# Reshaping a minibinder for a Sulfurimonas transporter

A glutamate stands out on a short loop between two strands of the target, a transporter from Sulfurimonas sp., possibly just one domain of it. A 94-residue minibinder is modelled with its sheet against this loop and the strands nearby.

Target sequence: MSQFQASIINIQKHDALHIVTFQTEAFTLHMMSLELDEKISVGTKVLLGVKASSVAIAKAFSGELSYANQLELEVHKIQEGELLCSLELKAQNFELESIITLGSKNRMKLQVADTITALIKSSDLYITEVL

Starting binder: DERRERAERIIRRLVDALARLYPDASISVVAEIDTDKNFLILEITLRPGGRVRAIDALASGERGFDRALDQLEDVADDLEAGAEFENVSIDLDD

Modelled complex:
Amino acid sequence: MSQFQASIINIQKHDALHIVTFQTEAFTLHMMSLELDEKISVGTKVLLGVKASSVAIAKAFSGELSYANQLELEVHKIQEGELLCSLELKAQNFELESIITLGSKNRMKLQVADTITALIKSSDLYITEVL
Amino acid sequence: DERRERAERIIRRLVDALARLYPDASISVVAEIDTDKNFLILEITLRPGGRVRAIDALASGERGFDRALDQLEDVADDLEAGAEFENVSIDLDD
Repeated sequence: MSQFQASIINIQKHDALHIVTFQTEAFTLHMMSLELDEKISVGTKVLLGVKASSVAIAKAFSGELSYANQLELEVHKIQEGELLCSLELKAQNFELESIITLGSKNRMKLQVADTITALIKSSDLYITEVL
Repeated sequence: DERRERAERIIRRLVDALARLYPDASISVVAEIDTDKNFLILEITLRPGGRVRAIDALASGERGFDRALDQLEDVADDLEAGAEFENVSIDLDD
């Protein structure tokens, strides 16, 4: 699980559904949630989390993607097993882990220093702690 | 073989302890144990009451692999003893 600090800059609500917009130092991020703690409001600082296995990767892609969170990052480190690999992804003041299959890593010819787009669905982003 | 069996046993202990603590939550597990390459990925996630709880480990190299297992075993010991769950992130490289 990757965690990073963010501030809430917008909350849209309809019944139980919340669409929350966050600002980190590097990116604006979006979360969809059916639960939001009542003490959370615009300006609240939080830790956000995402499962490494929920972070998808695009390299040299053009087109439209439904992922609300599309982050341009650089591959900093690759650690491989027989079936899976972990990617450490970085931009200035931001880092993120992704777990993909080794088959995908090899097919995409991912290398350290590659620039990629990390893809996170708004439903896969969550608040781990209110600061 | 013995290192693989140890790792599998520790992961089972973690999952069993979490299932006891959160009997109504679904547990998601992503894991690879590769003793030949001294590689470990573990991602255990559950959402009890909608709040995410996670135990994550990434290890490479012989020392990193064994030390990650030691730390995961300590987490299993704590959970089995009834300690309050906190999210765990272990990242060890030789």

All structures and outcomes here come from computer prediction, and none from experiment. Each round makes several swaps in the binder and compares the result with the parent sequence, the best design so far.

## Round 1

Problem: What happens on changing valine 30 to glutamine, isoleucine 41 to tyrosine and glycine 50 to tyrosine?

Solution: The trio is predicted to destabilize the complex, so the parent sequence stays. On the first strand, Gln30 turns a faint contact with target Ser53 into a hydrogen bond. Tyr41, on the second, adds target Leu84 to its Ile99 contact, and loop residue Tyr50 settles against target Glu35 and Asp37. These gains leave the setback unexplained.

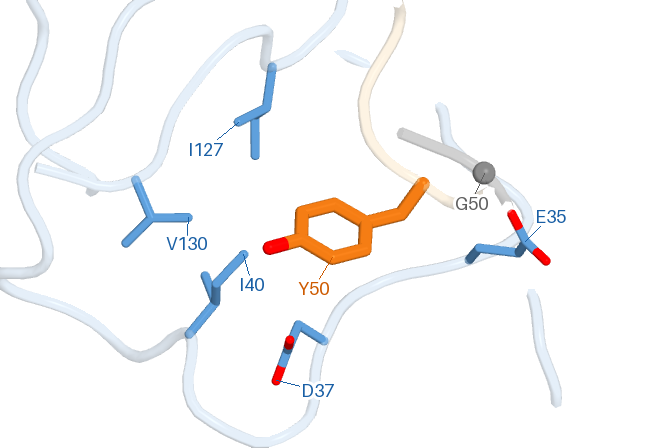
Glycine 50 to tyrosine near target Glu35 and Asp37, with the old binder overlaid on the new pose, the old side chain gray, the new one orange and target residues blue. Here and below, any dashes link polar atoms that lie close in one sampled model; the text counts only contacts that most of the models share.

## Round 2

Problem: How does the binder fare with phenylalanine 39 to alanine, isoleucine 41 to lysine, arginine 47 to lysine and serine 60 to methionine?

Solution: These swaps are predicted to destabilize the complex severely, leaving no reliable placement. In the parent sequence, Phe39 covers target Gln79 to Gly81, Ile41 meets Ile99, Arg47 grazes Tyr126 and Ser60 hydrogen-bonds to Gln79. Removing a ring and putting charge against a nonpolar patch are plausible causes.

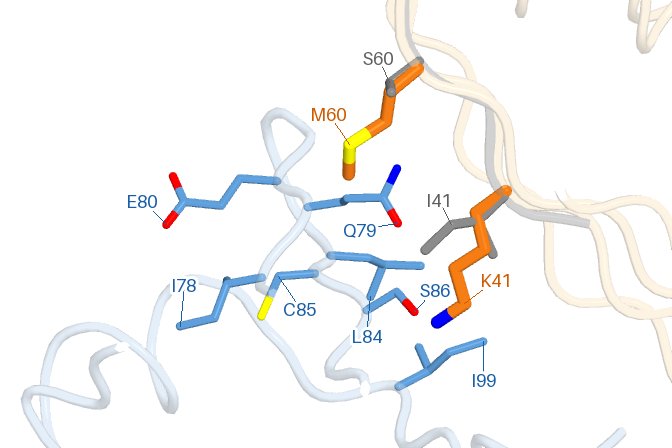
Isoleucine 41 to lysine and serine 60 to methionine, overlaid on the earlier pose near target Gln79, Leu84 and Ile99.

## Round 3

Problem: What follows from glutamate 32 to histidine, glutamate 43 to lysine, valine 52 to methionine and asparagine 87 to serine?

Solution: The set is predicted to destabilize the complex greatly, and its pose is uncertain. Glu32 normally hydrogen-bonds to the target backbone from Glu82 to Leu84, and Glu43 to that of Ala52 and Ser53. Lysine cannot accept such bonds and may repel target Lys51. Contacts of Val52 with target Tyr126 and Asn87 with target Met1 are also at stake.

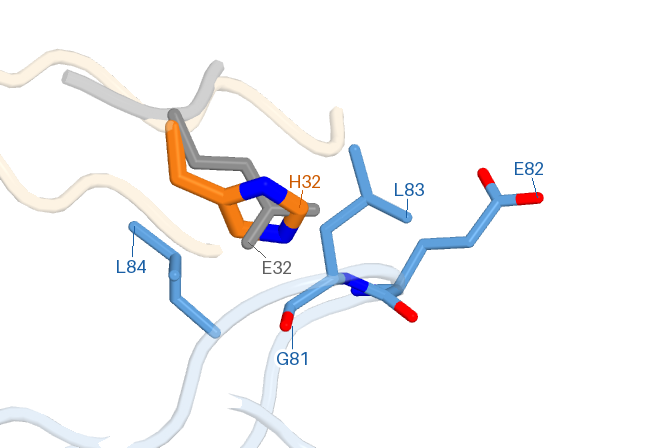
Glutamate 32 to histidine, overlaid on the earlier pose beside target Gly81 to Leu84.

## Round 4

Problem: What is the effect of glutamate 32 to tyrosine, serine 60 to histidine and aspartate 91 to arginine?

Solution: Together they are predicted to stabilize the complex and enter the parent sequence. Tyr32 keeps hydrogen bonds to the backbone of target Glu82 and Leu83 and rests against Leu84, without bringing a negative charge. His60 trades a hydrogen bond to target Gln79 for packing. On the fourth strand, where aspartate had no steady partner, Arg91 forms a salt bridge with target Glu97 and bonds to the Met1 backbone. All three could contribute.

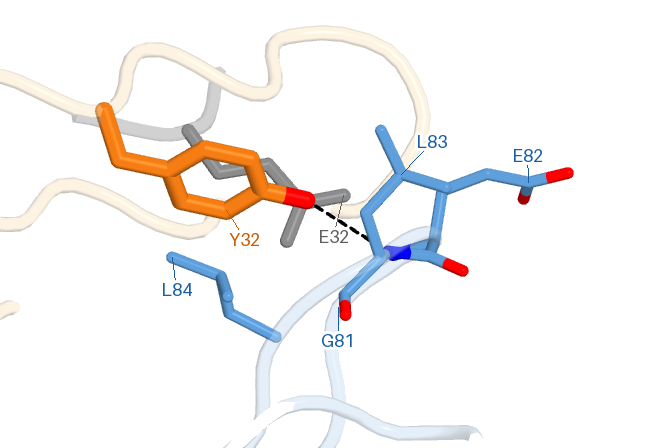
Glutamate 32 to tyrosine beside target Gly81 to Leu84.

## Round 5

Problem: What comes of tyrosine 32 to glutamate, leucine 58 to lysine and glutamate 86 to valine?

Solution: This variant is predicted to destabilize the complex and is dropped. On the third strand, Lys58 adds salt bridges with target Glu88 and Glu97 to leucine's Ser86 contact, while binder position 86 stays off the interface. Glu32 regains its earlier bonds, but binder Asp34 again lies close to target Glu82. Crowded negative charge may outweigh the new bridges.

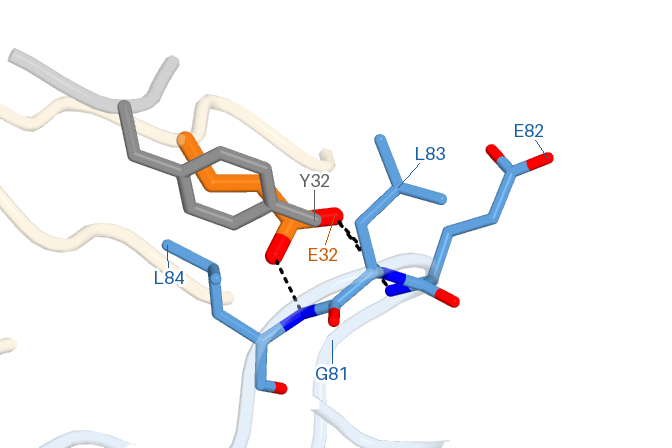
Tyrosine 32 to glutamate beside target Gly81 to Leu84.

## Round 6

Problem: How does the complex respond to tyrosine 32 to leucine, phenylalanine 39 to tyrosine and isoleucine 41 to asparagine?

Solution: The swaps are predicted to destabilize it sharply, with no dependable pose. Leucine lacks the hydroxyl for bonding to the target loop. The other swaps put polar groups where Phe39 and Ile41 lay against target Leu84 and its surroundings, probably spoiling a nonpolar fit.

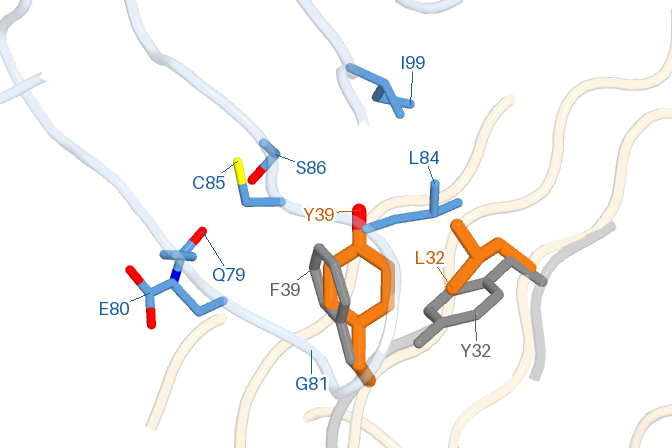
Tyrosine 32 to leucine and phenylalanine 39 to tyrosine, overlaid on the earlier pose near target Gly81, Leu84 and Ile99.

## Round 7

Problem: What results from histidine 60 to valine, glycine 64 to alanine and arginine 91 to aspartate?

Solution: This combination is predicted to destabilize the complex substantially. Val60 still touches target Gln79, and helix position 64 has no steady contact either way. The likeliest cause is Asp91, which loses the bond to target Met1 and replaces the Glu97 salt bridge with a like-charge encounter.

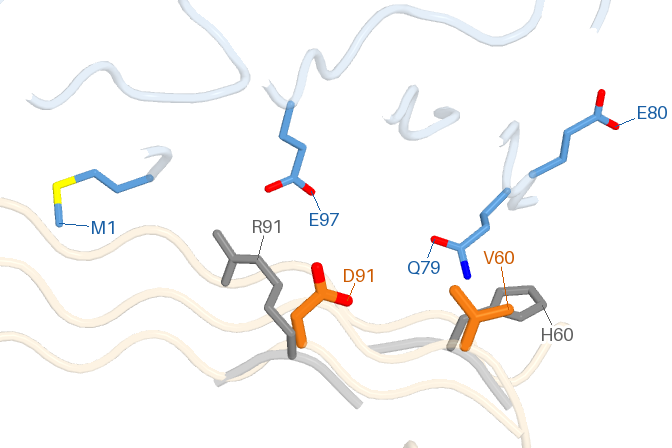
Histidine 60 to valine and arginine 91 to aspartate near target Met1, Gln79 and Glu97.

## Round 8

Problem: What do glutamate 43 to lysine, alanine 54 to valine and arginine 91 to phenylalanine do?

Solution: They are predicted to destabilize the complex heavily, and no convincing arrangement emerges. Lys43 again reverses the charge beside target Lys51, Phe91 cannot form a salt bridge with target Glu97, and Val54 adds bulk where alanine met target Met1. Their individual shares are unknown.

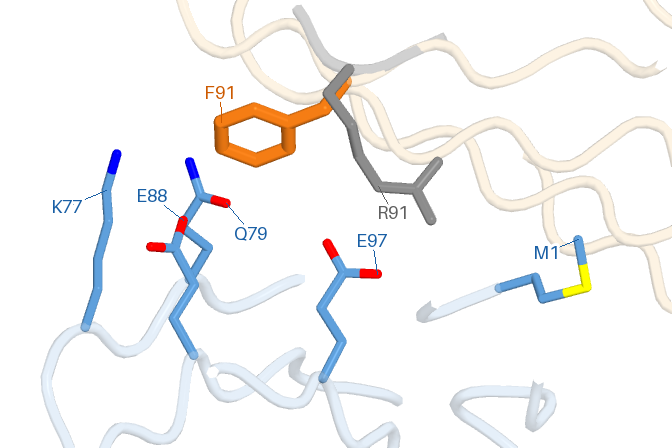
Arginine 91 to phenylalanine, overlaid on the earlier pose near target Met1 and Glu97.

## Round 9

Problem: Where do valine 30 to phenylalanine, aspartate 36 to lysine and leucine 58 to lysine lead?

Solution: The new sequence is predicted to stabilize the complex and becomes the parent sequence. Phe30 lies against target Ser53 and Leu84, where valine only brushed Ser53. Loop residue Lys36 reaches target Glu82, which aspartate did not. Lys58 exchanges its target Ser86 contact for a Gln79 hydrogen bond and salt bridges with Glu88 and Glu97. Positive charge seems to suit this acidic surface, although round 5 shows that Lys58 guarantees nothing.

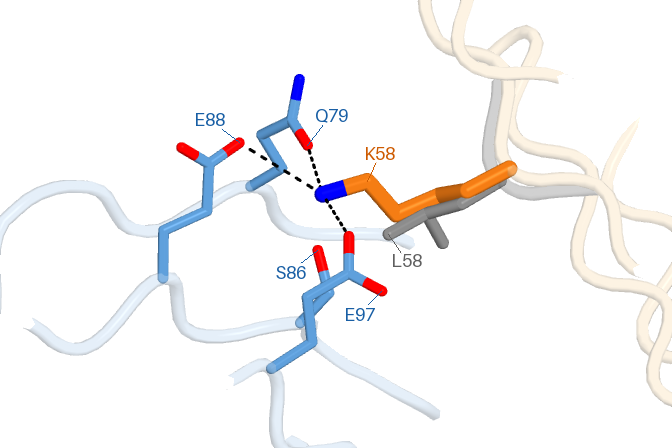
Leucine 58 to lysine among target Gln79, Ser86, Glu88 and Glu97.

## Round 10

Problem: What happens with tyrosine 32 to aspartate, lysine 58 to phenylalanine and arginine 91 to aspartate?

Solution: The result is predicted to destabilize the complex drastically, leaving the binder's position unresolved. The swaps remove the cations paired with target Glu88 and Glu97 and put a short acid where tyrosine bonded to the Glu82 loop. A charge mismatch is a reasonable inference.

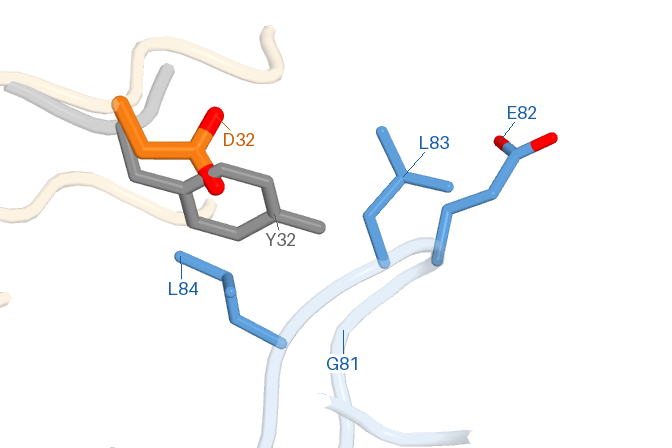
Tyrosine 32 to aspartate beside target Gly81 to Leu84.

## Round 11

Problem: What is the outcome of tyrosine 32 to leucine, glycine 50 to lysine and histidine 60 to lysine?

Solution: These changes are predicted to destabilize the complex markedly. Leu32 still meets target Leu84 but loses the bonds to the loop backbone, suggesting that nonpolar contact is not enough. Lys50 gives up a backbone hydrogen bond to target Glu35 and touches Asp37, while Lys60 only skims target Gln79 and Glu80.

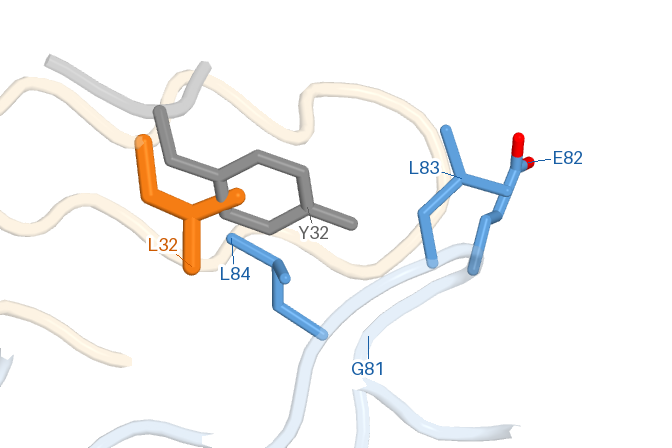
Tyrosine 32 to leucine beside target Gly81 to Leu84.

## Round 12

Problem: How do phenylalanine 30 to tryptophan, tyrosine 32 to glutamine, glutamate 43 to glutamine and arginine 47 to leucine play out?

Solution: They are predicted to destabilize the complex severely, and no pose can be trusted. Trp30 may crowd target Ser53 and Leu84, Gln32 removes the ring beside Leu84, and Gln43 loses the charge near target Lys51. Arg47 had only glancing contacts with target Glu35 and Tyr126.

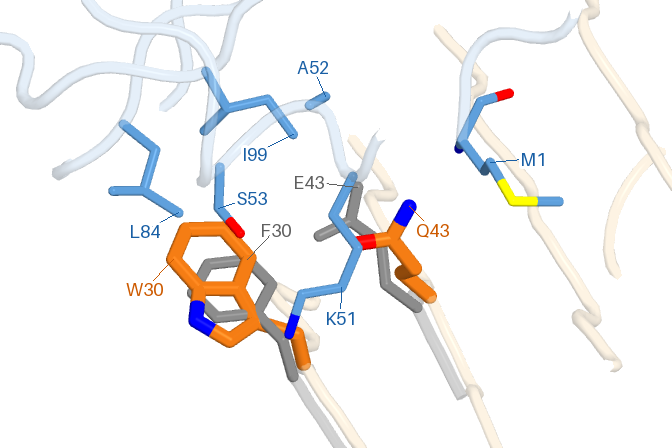
Glutamate 43 to glutamine and phenylalanine 30 to tryptophan, overlaid on the earlier pose near target Lys51, Ser53 and Leu84.

## Round 13

Problem: What follows from phenylalanine 30 to threonine, phenylalanine 39 to tryptophan and glutamate 43 to aspartate?

Solution: The trio is predicted to destabilize the complex greatly. Trp39 extends its coverage to target Leu84 and Ser86, but Thr30 loses Leu84. Asp43 keeps its charge and its contact with target Lys51, yet drops the hydrogen bonds to Ala52 and Ser53, probably because it is too short. Binder Lys58 also loses target Gln79 and Glu88.

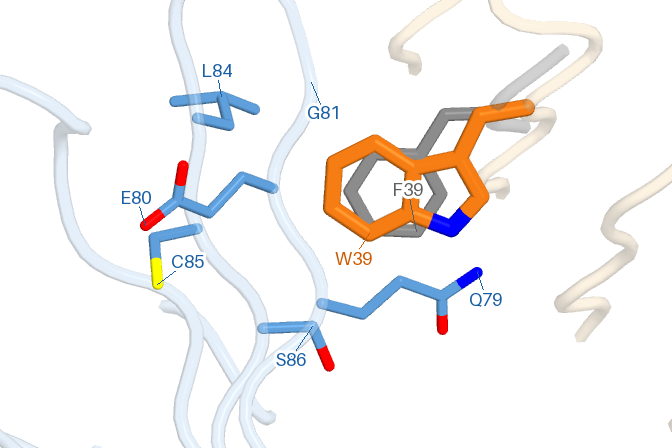
Phenylalanine 39 to tryptophan near target Gln79 to Gly81 and Leu84 to Ser86.

## Round 14

Problem: What comes of aspartate 24 to glutamate, proline 48 to aspartate, phenylalanine 85 to leucine and asparagine 87 to threonine?

Solution: These swaps are predicted to stabilize the complex and join the parent sequence. Binder positions 24, 48 and 85 have no steady contacts before or after, and loop position 87 merely shifts from grazing target Thr128 to grazing Met1 and Gln3. Binder Arg51 gains a bond to the target Thr128 backbone, though binder Asp56 nears target Glu97. The contacts offer little explanation, so the benefit may be indirect.

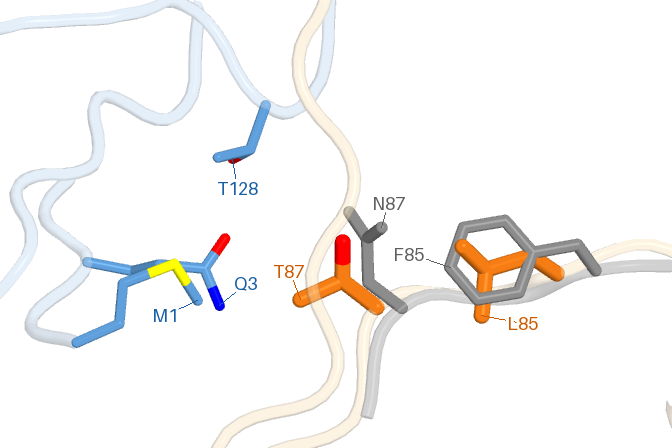
Asparagine 87 to threonine and phenylalanine 85 to leucine, with target Met1, Gln3 and Thr128.

## Round 15

Problem: How does the binder fare with tyrosine 32 to arginine, aspartate 34 to asparagine and lysine 37 to isoleucine?

Solution: The set is predicted to destabilize the complex strongly, with no credible placement. In the parent sequence, all three positions engage target Glu82: Tyr32 and Asp34 bond to its backbone, and Lys37 leans against it and Gly81. Altering them together probably disrupts the hold on this loop.

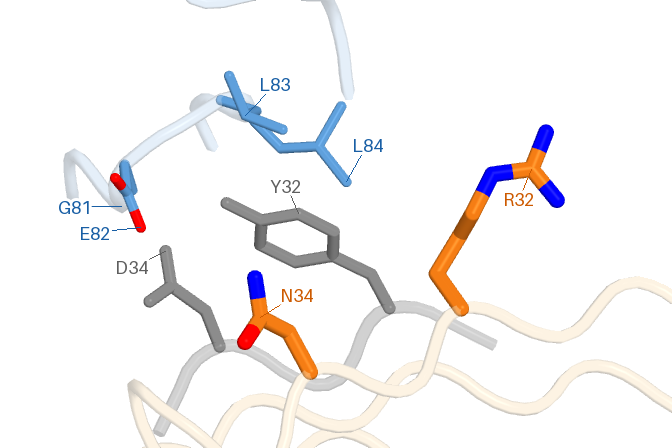
Tyrosine 32 to arginine and aspartate 34 to asparagine beside target Gly81 to Leu84.

## Round 16

Problem: What is the effect of aspartate 34 to proline, isoleucine 41 to methionine and alanine 54 to glycine?

Solution: This variant is predicted to destabilize the complex by a wide margin. Met41 reaches beyond target Ile99 to Leu84, Cys85 and Ser86, but Pro34 loses the bond to the target Glu82 backbone and Gly54 retains little contact with target Met1. Proline and glycine may also weaken the binder's strands.

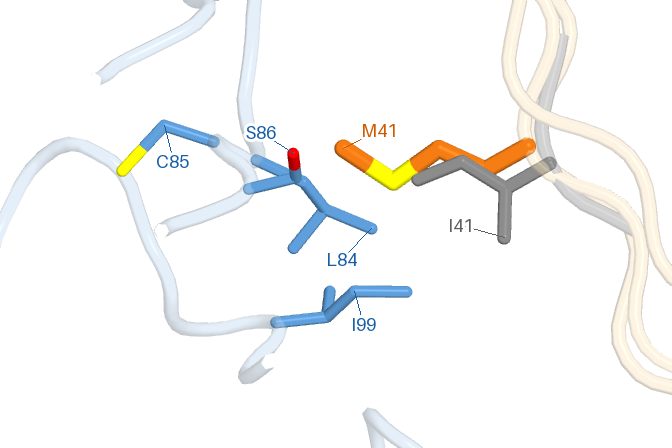
Isoleucine 41 to methionine near target Leu84, Cys85, Ser86 and Ile99.

## Round 17

Problem: What results from tyrosine 32 to histidine, valine 52 to tyrosine and aspartate 93 to threonine?

Solution: The swaps are predicted to destabilize the complex substantially. His32 keeps target Leu84 but loses the loop hydrogen bonds. Tyr52 still meets target Tyr126, without valine's backbone pairing with Ile127. Thr93 reduces a salt bridge with target Lys77 to a hydrogen bond. Any of these losses could matter.

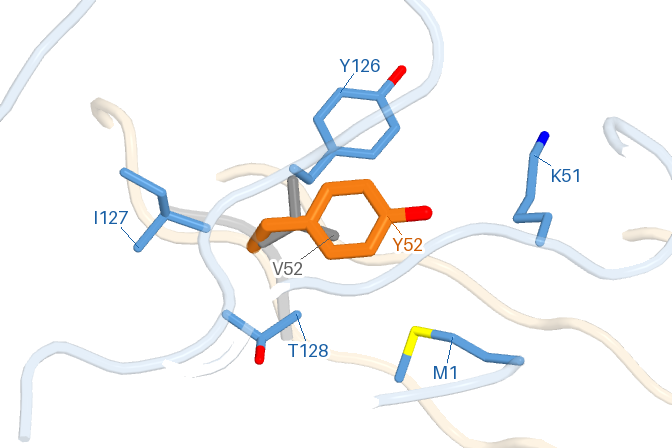
Valine 52 to tyrosine near target Tyr126, Ile127 and Thr128.

## Round 18

Problem: What happens on changing tyrosine 32 to histidine, lysine 37 to arginine and isoleucine 41 to valine?

Solution: The trio is predicted to destabilize the complex, so the parent sequence stands. Arg37 preserves contact with target Gly81 and Glu82, as Val41 does with target Ile99. His32 touches target Leu83 and Leu84 but again lacks tyrosine's backbone bonds, making it the leading suspect.

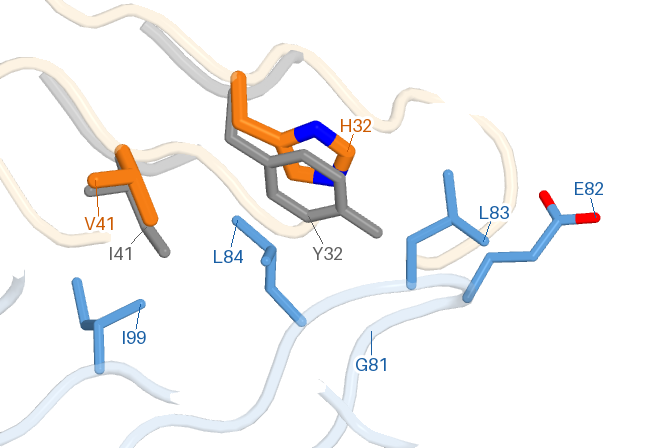
Tyrosine 32 to histidine and isoleucine 41 to valine near target Gly81 to Leu84 and Ile99.

## What the target wants from a binder

The best design comes from round 14 and carries the swaps of rounds 4, 9 and 14. It has a confidently modelled interface and is predicted to stabilize the complex greatly relative to the start.

Final binder: DERRERAERIIRRLVDALARLYPEASISVFAYIDTKKNFLILEITLRDGGRVRAIDAKAHGERGFDRALDQLEDVADDLEAGAELETVSIRLDD

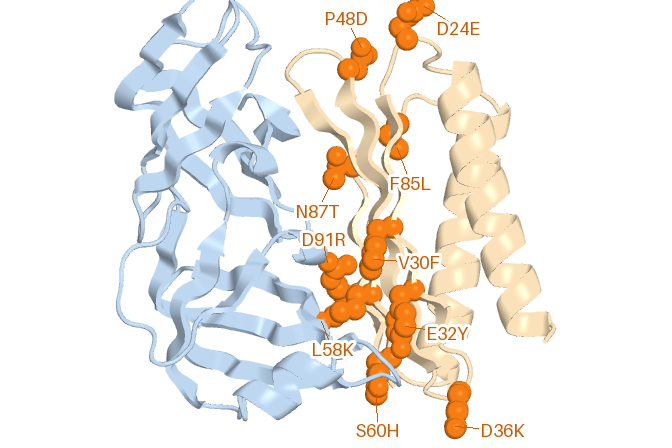
The whole final complex, with the target pale blue, the binder pale orange and side chains that differ from the start as orange spheres.

Because swaps always come in groups, preferences at single positions are inferences. At the target's Glu82 loop, the predictions favor binder Tyr32, which combines backbone hydrogen bonding with nonpolar contact, supported by Asp34 and Lys37. They favor nonpolar side chains on the neighboring surface: binder Phe30 against target Leu84, Phe39 over Gln79 to Gly81, and Ile41 against Ile99.

Elsewhere they favor matched charge and reach. Binder Lys58 and Arg91 answer the acidic patch of target Glu88 and Glu97, Asp93 pairs with target Lys77, and the long acid Glu43 bonds to target Ala52 and Ser53. Binder Val52 pairs its backbone with target Ile127.

The predictions disfavor an acid at binder position 91, a shortened, neutral or positive residue at 43, polar groups at 41, and replacing Tyr32. Wider contact from a bulkier side chain does not appear to compensate for lost hydrogen bonds.